# Editing an antibody Fv against a UrcA family protein

The target is a UrcA family protein from Sphingomonas, possibly a single domain of it. The modelled site is mostly helical, formed by two stretches of the chain and a short adjoining loop.

Target sequence: MILVSLMLALALAPPPSNGTPPAKAAWESCLQTFAQVESLGSKSDVTIAVGALAACSSDRDRYTKSLIREAGASPQTGQTAIERAQKQIAADQRDLTIRLLSFIRRARRT

Starting Fv: VH: QVQLVQSGAEVKKPGASVKVSCKAFGYTFTFSLLHWVRQAPGQGLEWVGWILPYNGITNYAQKFQGRVTMTRDTSISTAYMELSRLRSDDTAVYYCARLDTNELYFDIWGQGTMVTVSS VL: DIQMTQSPSSVSASVGDRVTIACRASESIGTELNWYQQRPGKAPQLLIYAASKLHSGVPSRFSGSGSGTDFTLTINSLQPEDFATYYCQQPDLLSSTFGGGTKLEIK

Modelled complex:
């Protein structure tokens, strides 16, 4: 059931915006899957979100490594590209955290 | 006892910056959103934004984008709000407030910090 | 952003009176509406959350009602400690907004 629901959710999800890497999408999917299960319980929305962020750290790290690897591929932009990748992961973590809090609240209202 | 204790009053000139602190006691600092709300003298409440201390992620009201920075130091359970390029209409009491662990309301408020901006 | 309009901006009343304060949202917010009381020189305190639920320790003379865009705070049998300013809030985490406030003064 959960595996089928996850596959259907990925197939029915809006297409990623231009430039959304598969590793970022996998990270968000981990967050939402964890939060969907935990939303059936009695923990607070923020507690669930913190738990999800911790539980999905492997997917975050995988995405971070992919950004750093791509940034280091160009010698002309080495340090500046790494700095851009670090800024990108910080922005992505902010975006995903906000979206996760909204996701949990919507899941519990229905 | 759960409480939020804020830094003392500040007097600033236009164009300066101010950094207000908010120290948390009696709860797990990293597991609750901490909000900032301000109130100009004789006026209503205005939401500034929040920080999630667990990972430092912030969300700001549109009006304050580019001028406000919220940070925290989890080792001392303290949140900070810095407002730059101050104007006289930034004169207000600034509150920190904890979002309740179960519902969307502020259950614990700091005592407030008066920030006065005058030439 | 969702605009919250409170009315009246002030009201004069006597101890024992029944007072009603209105709050209107610029778009539907379901029941996601809070009421706070603020006494002079103090931080606000929660009275009502989710439109109608009393916060722990709030006297039963306070009640809230409404859904969608129109909400009401009612205070039955005013007490001397009820003379304060009252704020409604829509608490959305992306962009939260407060009403302009209603000052309740002794007549």
């Amino acid at each position: 059931m959960i595996l089928v629901s996850l596959m259907l959710a990925l197939a029915l999800a809006p297409p990623p915006s231009n430039g959304t890497p598969p590793a970022k999408a996998a990270w968000e999917s981990c967050l939402q899957t964890f939060a969907q299960v935990e939303s059936l319980g009695s923990k607070s929305d923020v507690t669930i979100a913190v738990g999800a962020l911790a539980a999905c750290s492997s997917d975050r790290d995988r995405y971070t490594k992919s950004l750093i690897r791509e940034a280091g591929a160009s010698p002309q932009t080495g340090q500046t590209a790494i700095e851009r990748a670090q800024k990108q992961i910080a922005a992505d973590q902010r975006d995903l955290t906000i979206r996760l809090l909204s996701f949990i609240r919507r899941a519990r209202r229905t | 006892q759960v409480q939020l204790v804020q830094s003392g009053a500040e007097v600033k000139k236009p164009g300066a910056s101010v950094k207000v602190s908010c120290k948390a006691f009696g709860y797990t600092f990293t597991f609750s959103l901490l909000h900032w709300v301000r109130q100009a003298p004789g006026q209503g409440l205005e939401w500034v934004g929040w920080i999630l201390p667990y990972n430092g992620i912030t969300n700001y009201a549109q009006k304050f984008q580019g001028r406000v920075t919220m940070t925290r130091d989890t080792s001392i359970s303290t949140a900070y709000m810095e407002l730059s390029r101050l104007r006289s209409d930034d004169t207000a009491v600034y509150y920190c407030a904890r979002l309740d662990t179960n519902e969307l309301y502020f259950d614990i408020w700091g005592q407030g910090t008066m920030v006065t901006v005058s030439s | 952003d969702i605009q919250m309009t409170q009315s009246p901006s002030s009201v004069s009343a006597s101890v024992g009176d029944r007072v009603t304060i209105a709050c209107r949202a610029s778009e539907s917010i379901g029941t996601e509406l809070n009421w706070y009381q603020q006494r002079p020189g103090k931080a606000p305190q929660l009275l009502i959350y989710a439109a109608s639920k009393l916060h722990s320790g709030v006297p039963s003379r306070f009640s809230g009602s409404g859904s969608g865009t129109d909400f009401t705070l009612t205070i039955n049998s005013l007490q001397p400690e009820d003379f304060a300013t009252y704020y409604c809030q829509q608490p959305d985490l992306l962009s939260s907004t407060f009403g302009g406030g209603t000052k309740l003064e002794i007549k």

Every structure here is computed, and every effect reflects how a modelled interface is rated, with nothing measured. Binder residues carry H: or L: for the heavy or light chain, target residues have no prefix, and numbering is sequential along each chain. Each variant is made from, and compared with, the best design so far.

## 1. H:N55T/H:I57S

H:N55T/H:I57S is predicted to be harmful. Both edits put small hydroxyl side chains into CDR-H2. Neither the start nor the variant can be placed reliably on the target, so contacts cannot explain the loss.

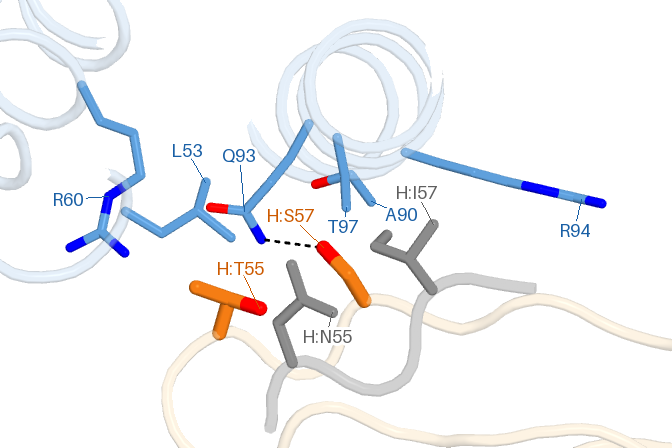
H:N55T/H:I57S with target Leu53, Gln93, Arg94 and Thr97, showing old side chains in gray, new ones in orange and target residues in blue. The close-ups each come from a single predicted structure, whose polar contacts are dashed; the text follows the consensus of the predictions, so the two can differ.

## 2. H:T58Q/L:E32Q

With H:T58Q/L:E32Q, predicted binding is weaker. The pair lengthens a polar side chain in CDR-H2 and removes a negative charge from CDR-L1. The binding geometry remains uncertain, and neither edit can be singled out.

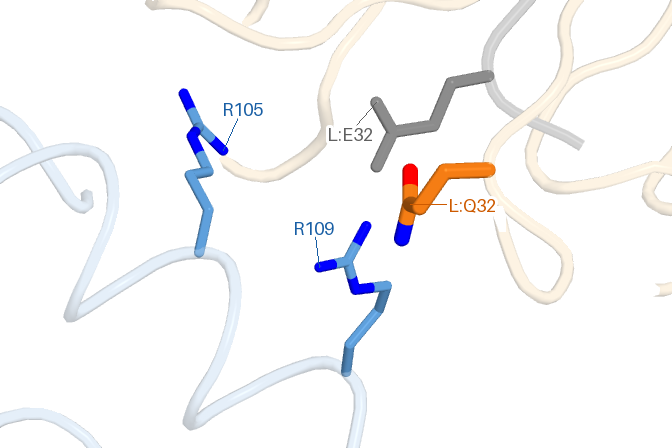
L:E32Q with target Arg105 and Arg109.

## 3. H:T101N

H:T101N leaves predicted binding essentially unchanged. This variant does settle on the target, with H:Asn101 in CDR-H3 grazing Ser44, Asp45 and Val46. Such light contact may add little, and the starting design is kept.

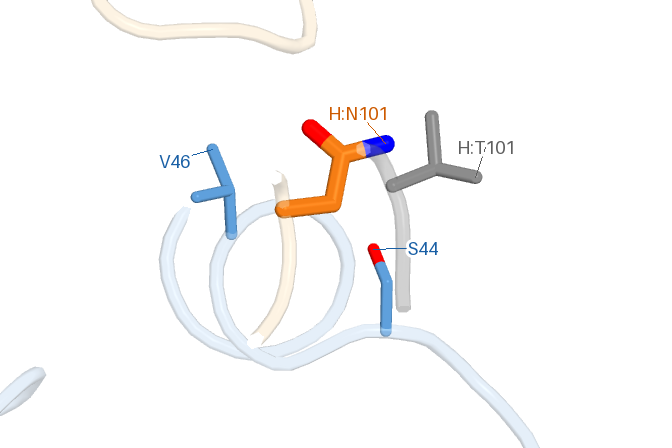
H:T101N with target Ser44 and Val46.

## 4. H:L52G

H:L52G reduces predicted binding. Glycine removes a hydrophobic side chain from CDR-H2 and may loosen its backbone, but without a dependable complex before or after, the cause stays open.

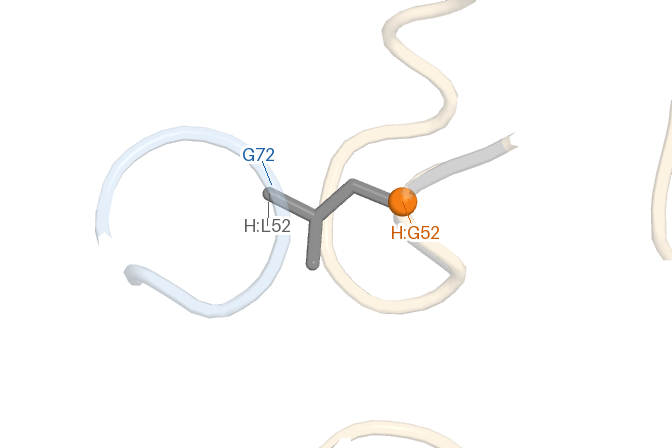
H:L52G with target Gly72, the old binder laid onto the new pose.

## 5. H:S32T/H:T58R

For H:S32T/H:T58R, predicted binding is weaker than for the start. CDR-H1 gains a methyl group and CDR-H2 a long, positively charged side chain. Neither design docks convincingly enough to show why.

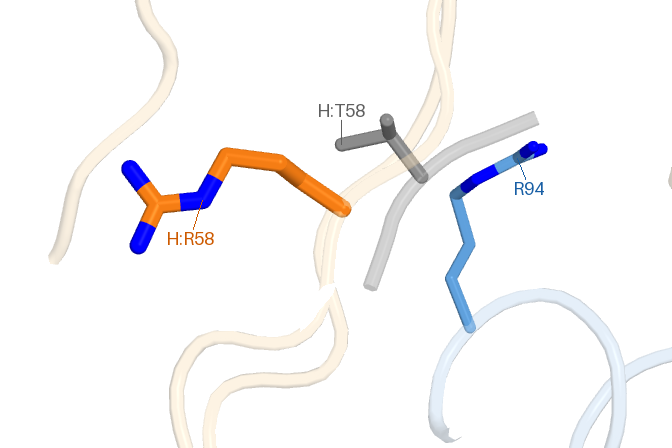
H:T58R with target Arg94.

## 6. H:T58L/L:L93E

H:T58L/L:L93E is predicted to be harmful. CDR-H2 becomes more hydrophobic, while CDR-L3 trades a leucine for an acid, and there are no trustworthy contacts to compare. Every replacement of H:Thr58 has come with another edit, so its own role is unresolved.

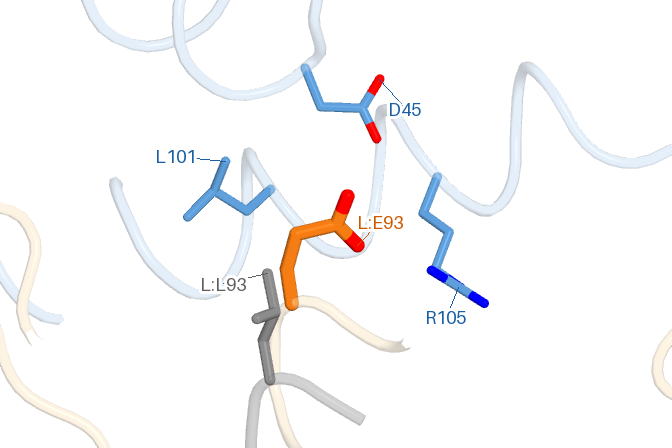
L:L93E with target Asp45, Leu101 and Arg105.

## 7. H:I57V

With H:I57V, predicted binding is greatly improved. The previously unsettled Fv now takes a defined position, in which H:Val57 of CDR-H2 rests against Gln93, Arg94 and Thr97. Valine keeps isoleucine's branched, hydrophobic character but is one carbon smaller, which plausibly lets the loop fit against this helix. This variant becomes the best design so far.

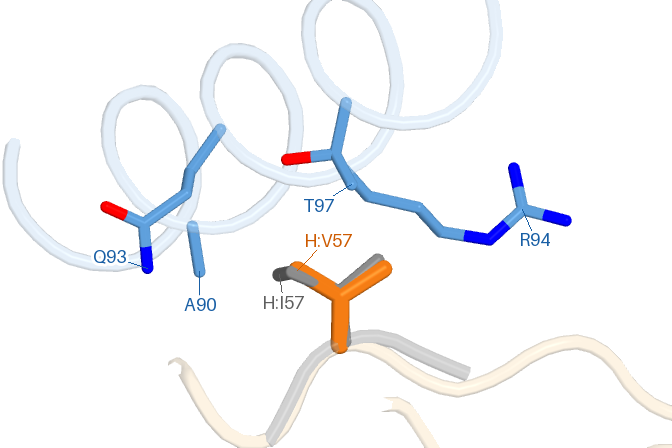
H:I57V with target Ala90, Gln93, Arg94 and Thr97.

## 8. H:Y54L

H:Y54L is predicted to be very harmful. H:Tyr54 in CDR-H2 covers a hydrophobic patch made of Val50, Leu53 and Ala54, and with leucine the complex is no longer well defined. Hydrophobicity alone seems insufficient, perhaps because leucine lacks the ring's reach and flat face.

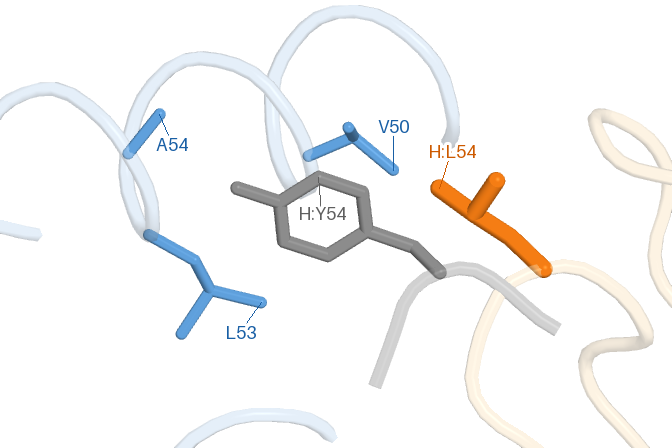
H:Y54L with target Val50, Leu53 and Ala54.

## 9. H:F31M/L:L94R

H:F31M/L:L94R reduces predicted binding. H:Met31 lies against Val50, as H:Phe31 does before the edit. Where L:Leu94 only brushes Ile98, L:Arg94 packs against it and forms a salt bridge with Asp95. Elsewhere, H:Glu103 gains a salt bridge to Arg105, and L:Leu93 meets Leu101.

However, H:Tyr54 loses Leu53 and Ala54, and H:Asn55 loses its hydrogen bond to Thr97. These CDR-H2 contacts may matter more than the added charge pairs, though either edit could cause the shift.

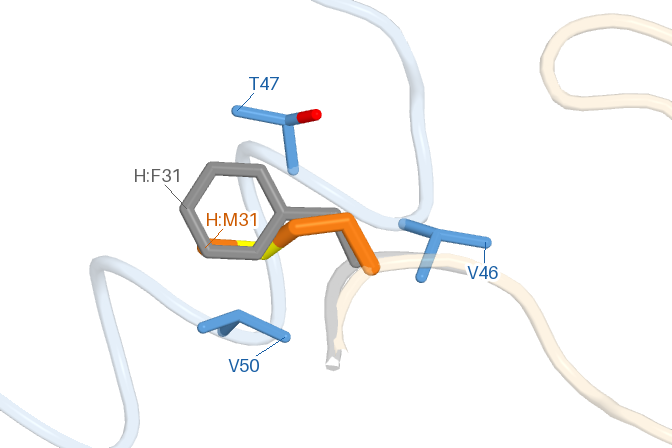
H:F31M with target Val46, Thr47 and Val50.

## 10. H:T101Y/L:E32Y

With H:T101Y/L:E32Y, predicted binding is much weaker. Beforehand, the backbone of H:Thr101 hydrogen-bonds to Ser44, and L:Glu32 forms a salt bridge with Arg105. Afterwards, the Fv has no reliable placement. Loss of the charge pair, crowding by a new ring, or both could be responsible.

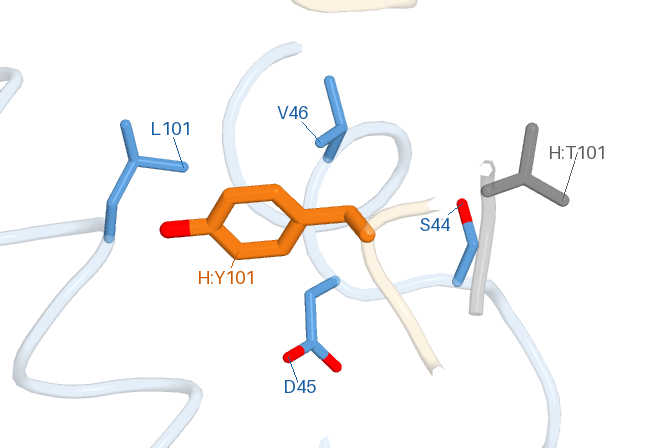
H:T101Y with target Ser44, Asp45, Val46 and Leu101, the variant laid onto the earlier design's pose.

## 11. H:N55F

H:N55F sharply reduces predicted binding. H:Asn55 hydrogen-bonds to Thr97, whereas phenylalanine is bulkier and has no polar group to offer. The modelled arrangement becomes uncertain, suggesting that a compact polar residue suits this spot.

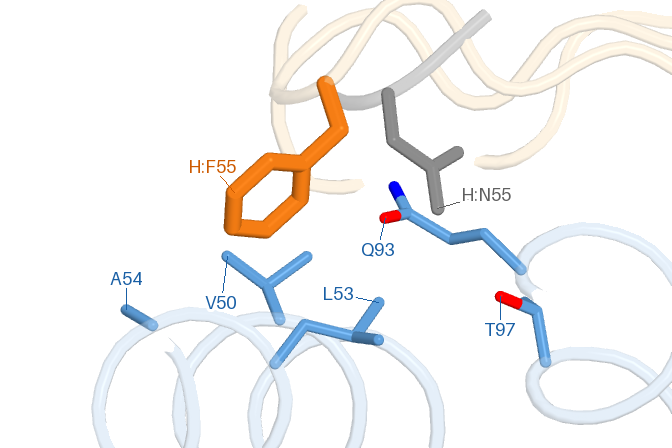
H:N55F with target Val50, Leu53, Gln93 and Thr97.

## 12. H:Y54I

H:Y54I is predicted to be strongly harmful. Without the tyrosine lying across Val50, Leu53 and Ala54, the Fv again lacks a clear position. Isoleucine and leucine fare alike, which points to a need for the aromatic ring, although its hydroxyl could also contribute.

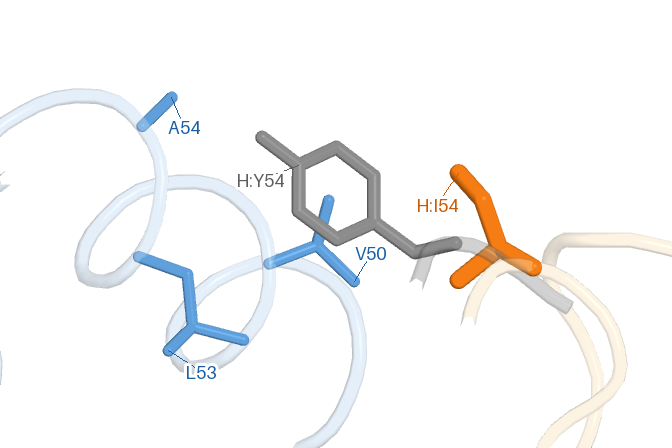
H:Y54I with target Val50, Leu53 and Ala54.

## 13. H:S32V/H:T101H

For H:S32V/H:T101H, predicted binding is far weaker. H:Ser32 lightly touches Val46, while H:Val32 makes no consistent target contact. H:His101 keeps the threonine's backbone hydrogen bond to Ser44. These small differences do not explain so large a loss, though added bulk at either position might strain the loops.

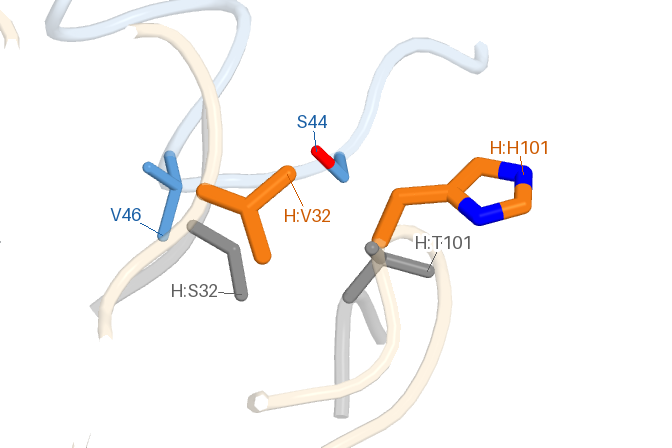
H:S32V/H:T101H with target Ser44 and Val46.

## 14. H:S32G/H:L104Y

H:S32G/H:L104Y is predicted to be very helpful. In CDR-H3, H:Tyr104 retains the leucine's packing against Arg105 and also lies against Asp45 and hydrogen-bonds to it. H:Gly32 skims Val46 much as serine does, and the backbone bond from H:Thr101 to Ser44 disappears.

A ring tipped with a hydroxyl plausibly suits this charged surface, but glycine may also help by making room, so the credit belongs to the pair. Both edits join H:I57V in the best design so far.

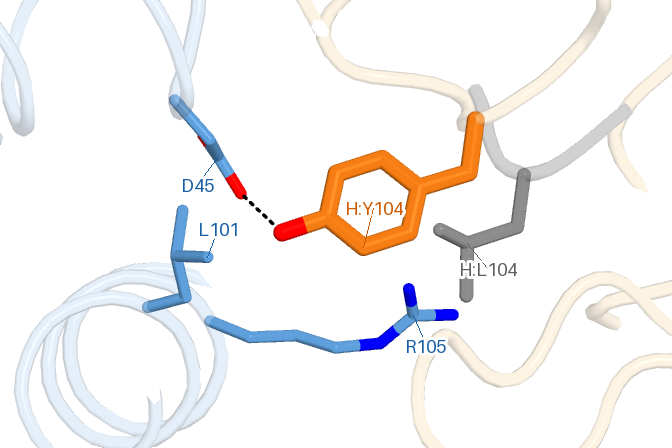
H:L104Y with target Asp45, Leu101 and Arg105.

## 15. H:N102H

H:N102H is predicted to be harmless, with no clear gain. H:Asn102 hydrogen-bonds to Arg108 and the backbone of Asp45. Histidine keeps the bond to Arg108 and packs against that residue, but gives up the bond to Asp45. The exchange appears roughly even, and asparagine is retained.

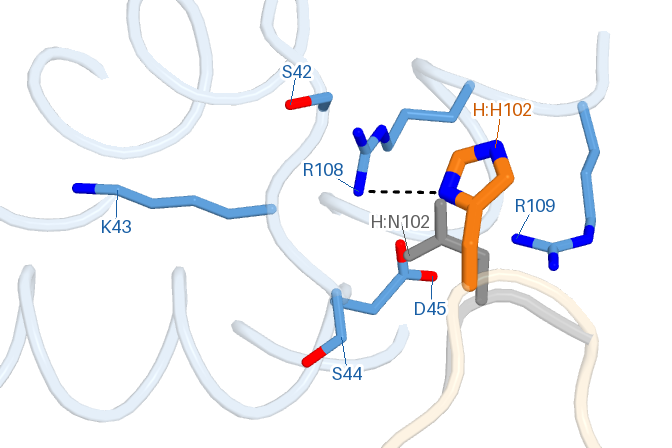
H:N102H with target Ser44, Asp45 and Arg108.

## 16. H:L52N/H:T101L

With H:L52N/H:T101L, predicted binding is greatly reduced. H:Leu52 sits loosely by Val46, Val50, Leu53 and Thr97, and H:Thr101 just reaches Ser44, yet replacing both leaves the complex ill defined. Asparagine may be a poor match for those largely nonpolar surroundings, consistent with the loss from H:L52G, but H:T101L could also contribute.

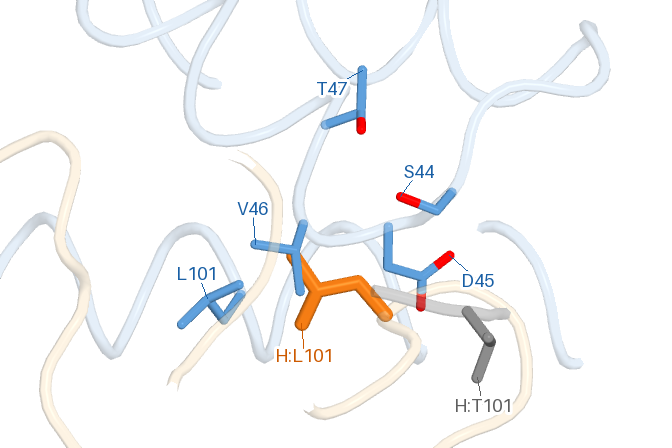
H:T101L with target Ser44, Asp45, Val46 and Thr47, the variant laid onto the earlier design's pose.

## The resulting design and what the target favors

The best design overall is variant 14, carrying H:S32G/H:I57V/H:L104Y. Its predicted binding is far stronger than that of the start, and its interface is modelled with confidence.

Final Fv: VH: QVQLVQSGAEVKKPGASVKVSCKAFGYTFTFGLLHWVRQAPGQGLEWVGWILPYNGVTNYAQKFQGRVTMTRDTSISTAYMELSRLRSDDTAVYYCARLDTNEYYFDIWGQGTMVTVSS VL: DIQMTQSPSSVSASVGDRVTIACRASESIGTELNWYQQRPGKAPQLLIYAASKLHSGVPSRFSGSGSGTDFTLTINSLQPEDFATYYCQQPDLLSSTFGGGTKLEIK

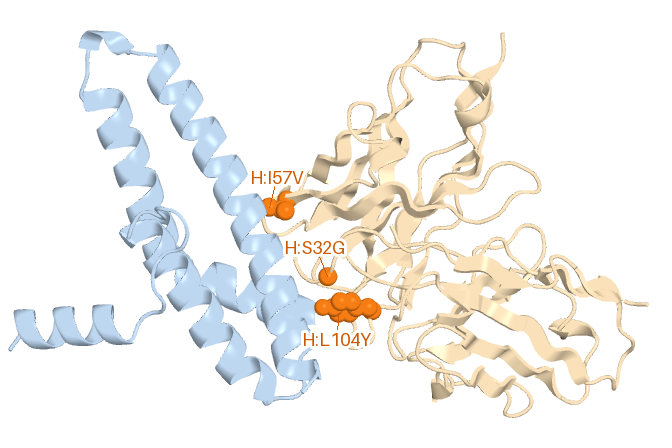
The whole final complex, with the target in pale blue, the binder in pale orange and side chains that differ from the start as orange spheres.

The predictions favor aromatic and aliphatic cover for the target's hydrophobic patches. H:Tyr54 spans Val50, Leu53 and Ala54, alongside H:Phe31 on Val50 and H:Leu33 on Val46. On the other helical stretch, H:Trp50 meets Ile98 and Leu101, L:Leu93 also meets Leu101, and the compact H:Val57 fits against Gln93, Arg94 and Thr97.

Around this packing, they favor matched polar partners. H:Asn55 hydrogen-bonds to Thr97, H:Asn59 and the backbone of H:Thr58 to Arg94, H:Asp100 to Ser44 and Thr47, and H:Asn102 to Arg108 and the Asp45 backbone. The acidic L:Glu32 pairs with Arg105, while H:Tyr104, favored together with H:Gly32, spans Asp45 and Arg105.

Single edits give the firmest guidance on what to avoid: leucine or isoleucine in place of H:Tyr54, a nonpolar ring in place of H:Asn55, the larger isoleucine in place of H:Val57, and removal of the H:Leu52 side chain. Paired edits more tentatively argue against bulk at heavy-chain positions 32 and 101, against neutralizing L:Glu32, and against gaining salt bridges at the expense of the CDR-H2 contacts.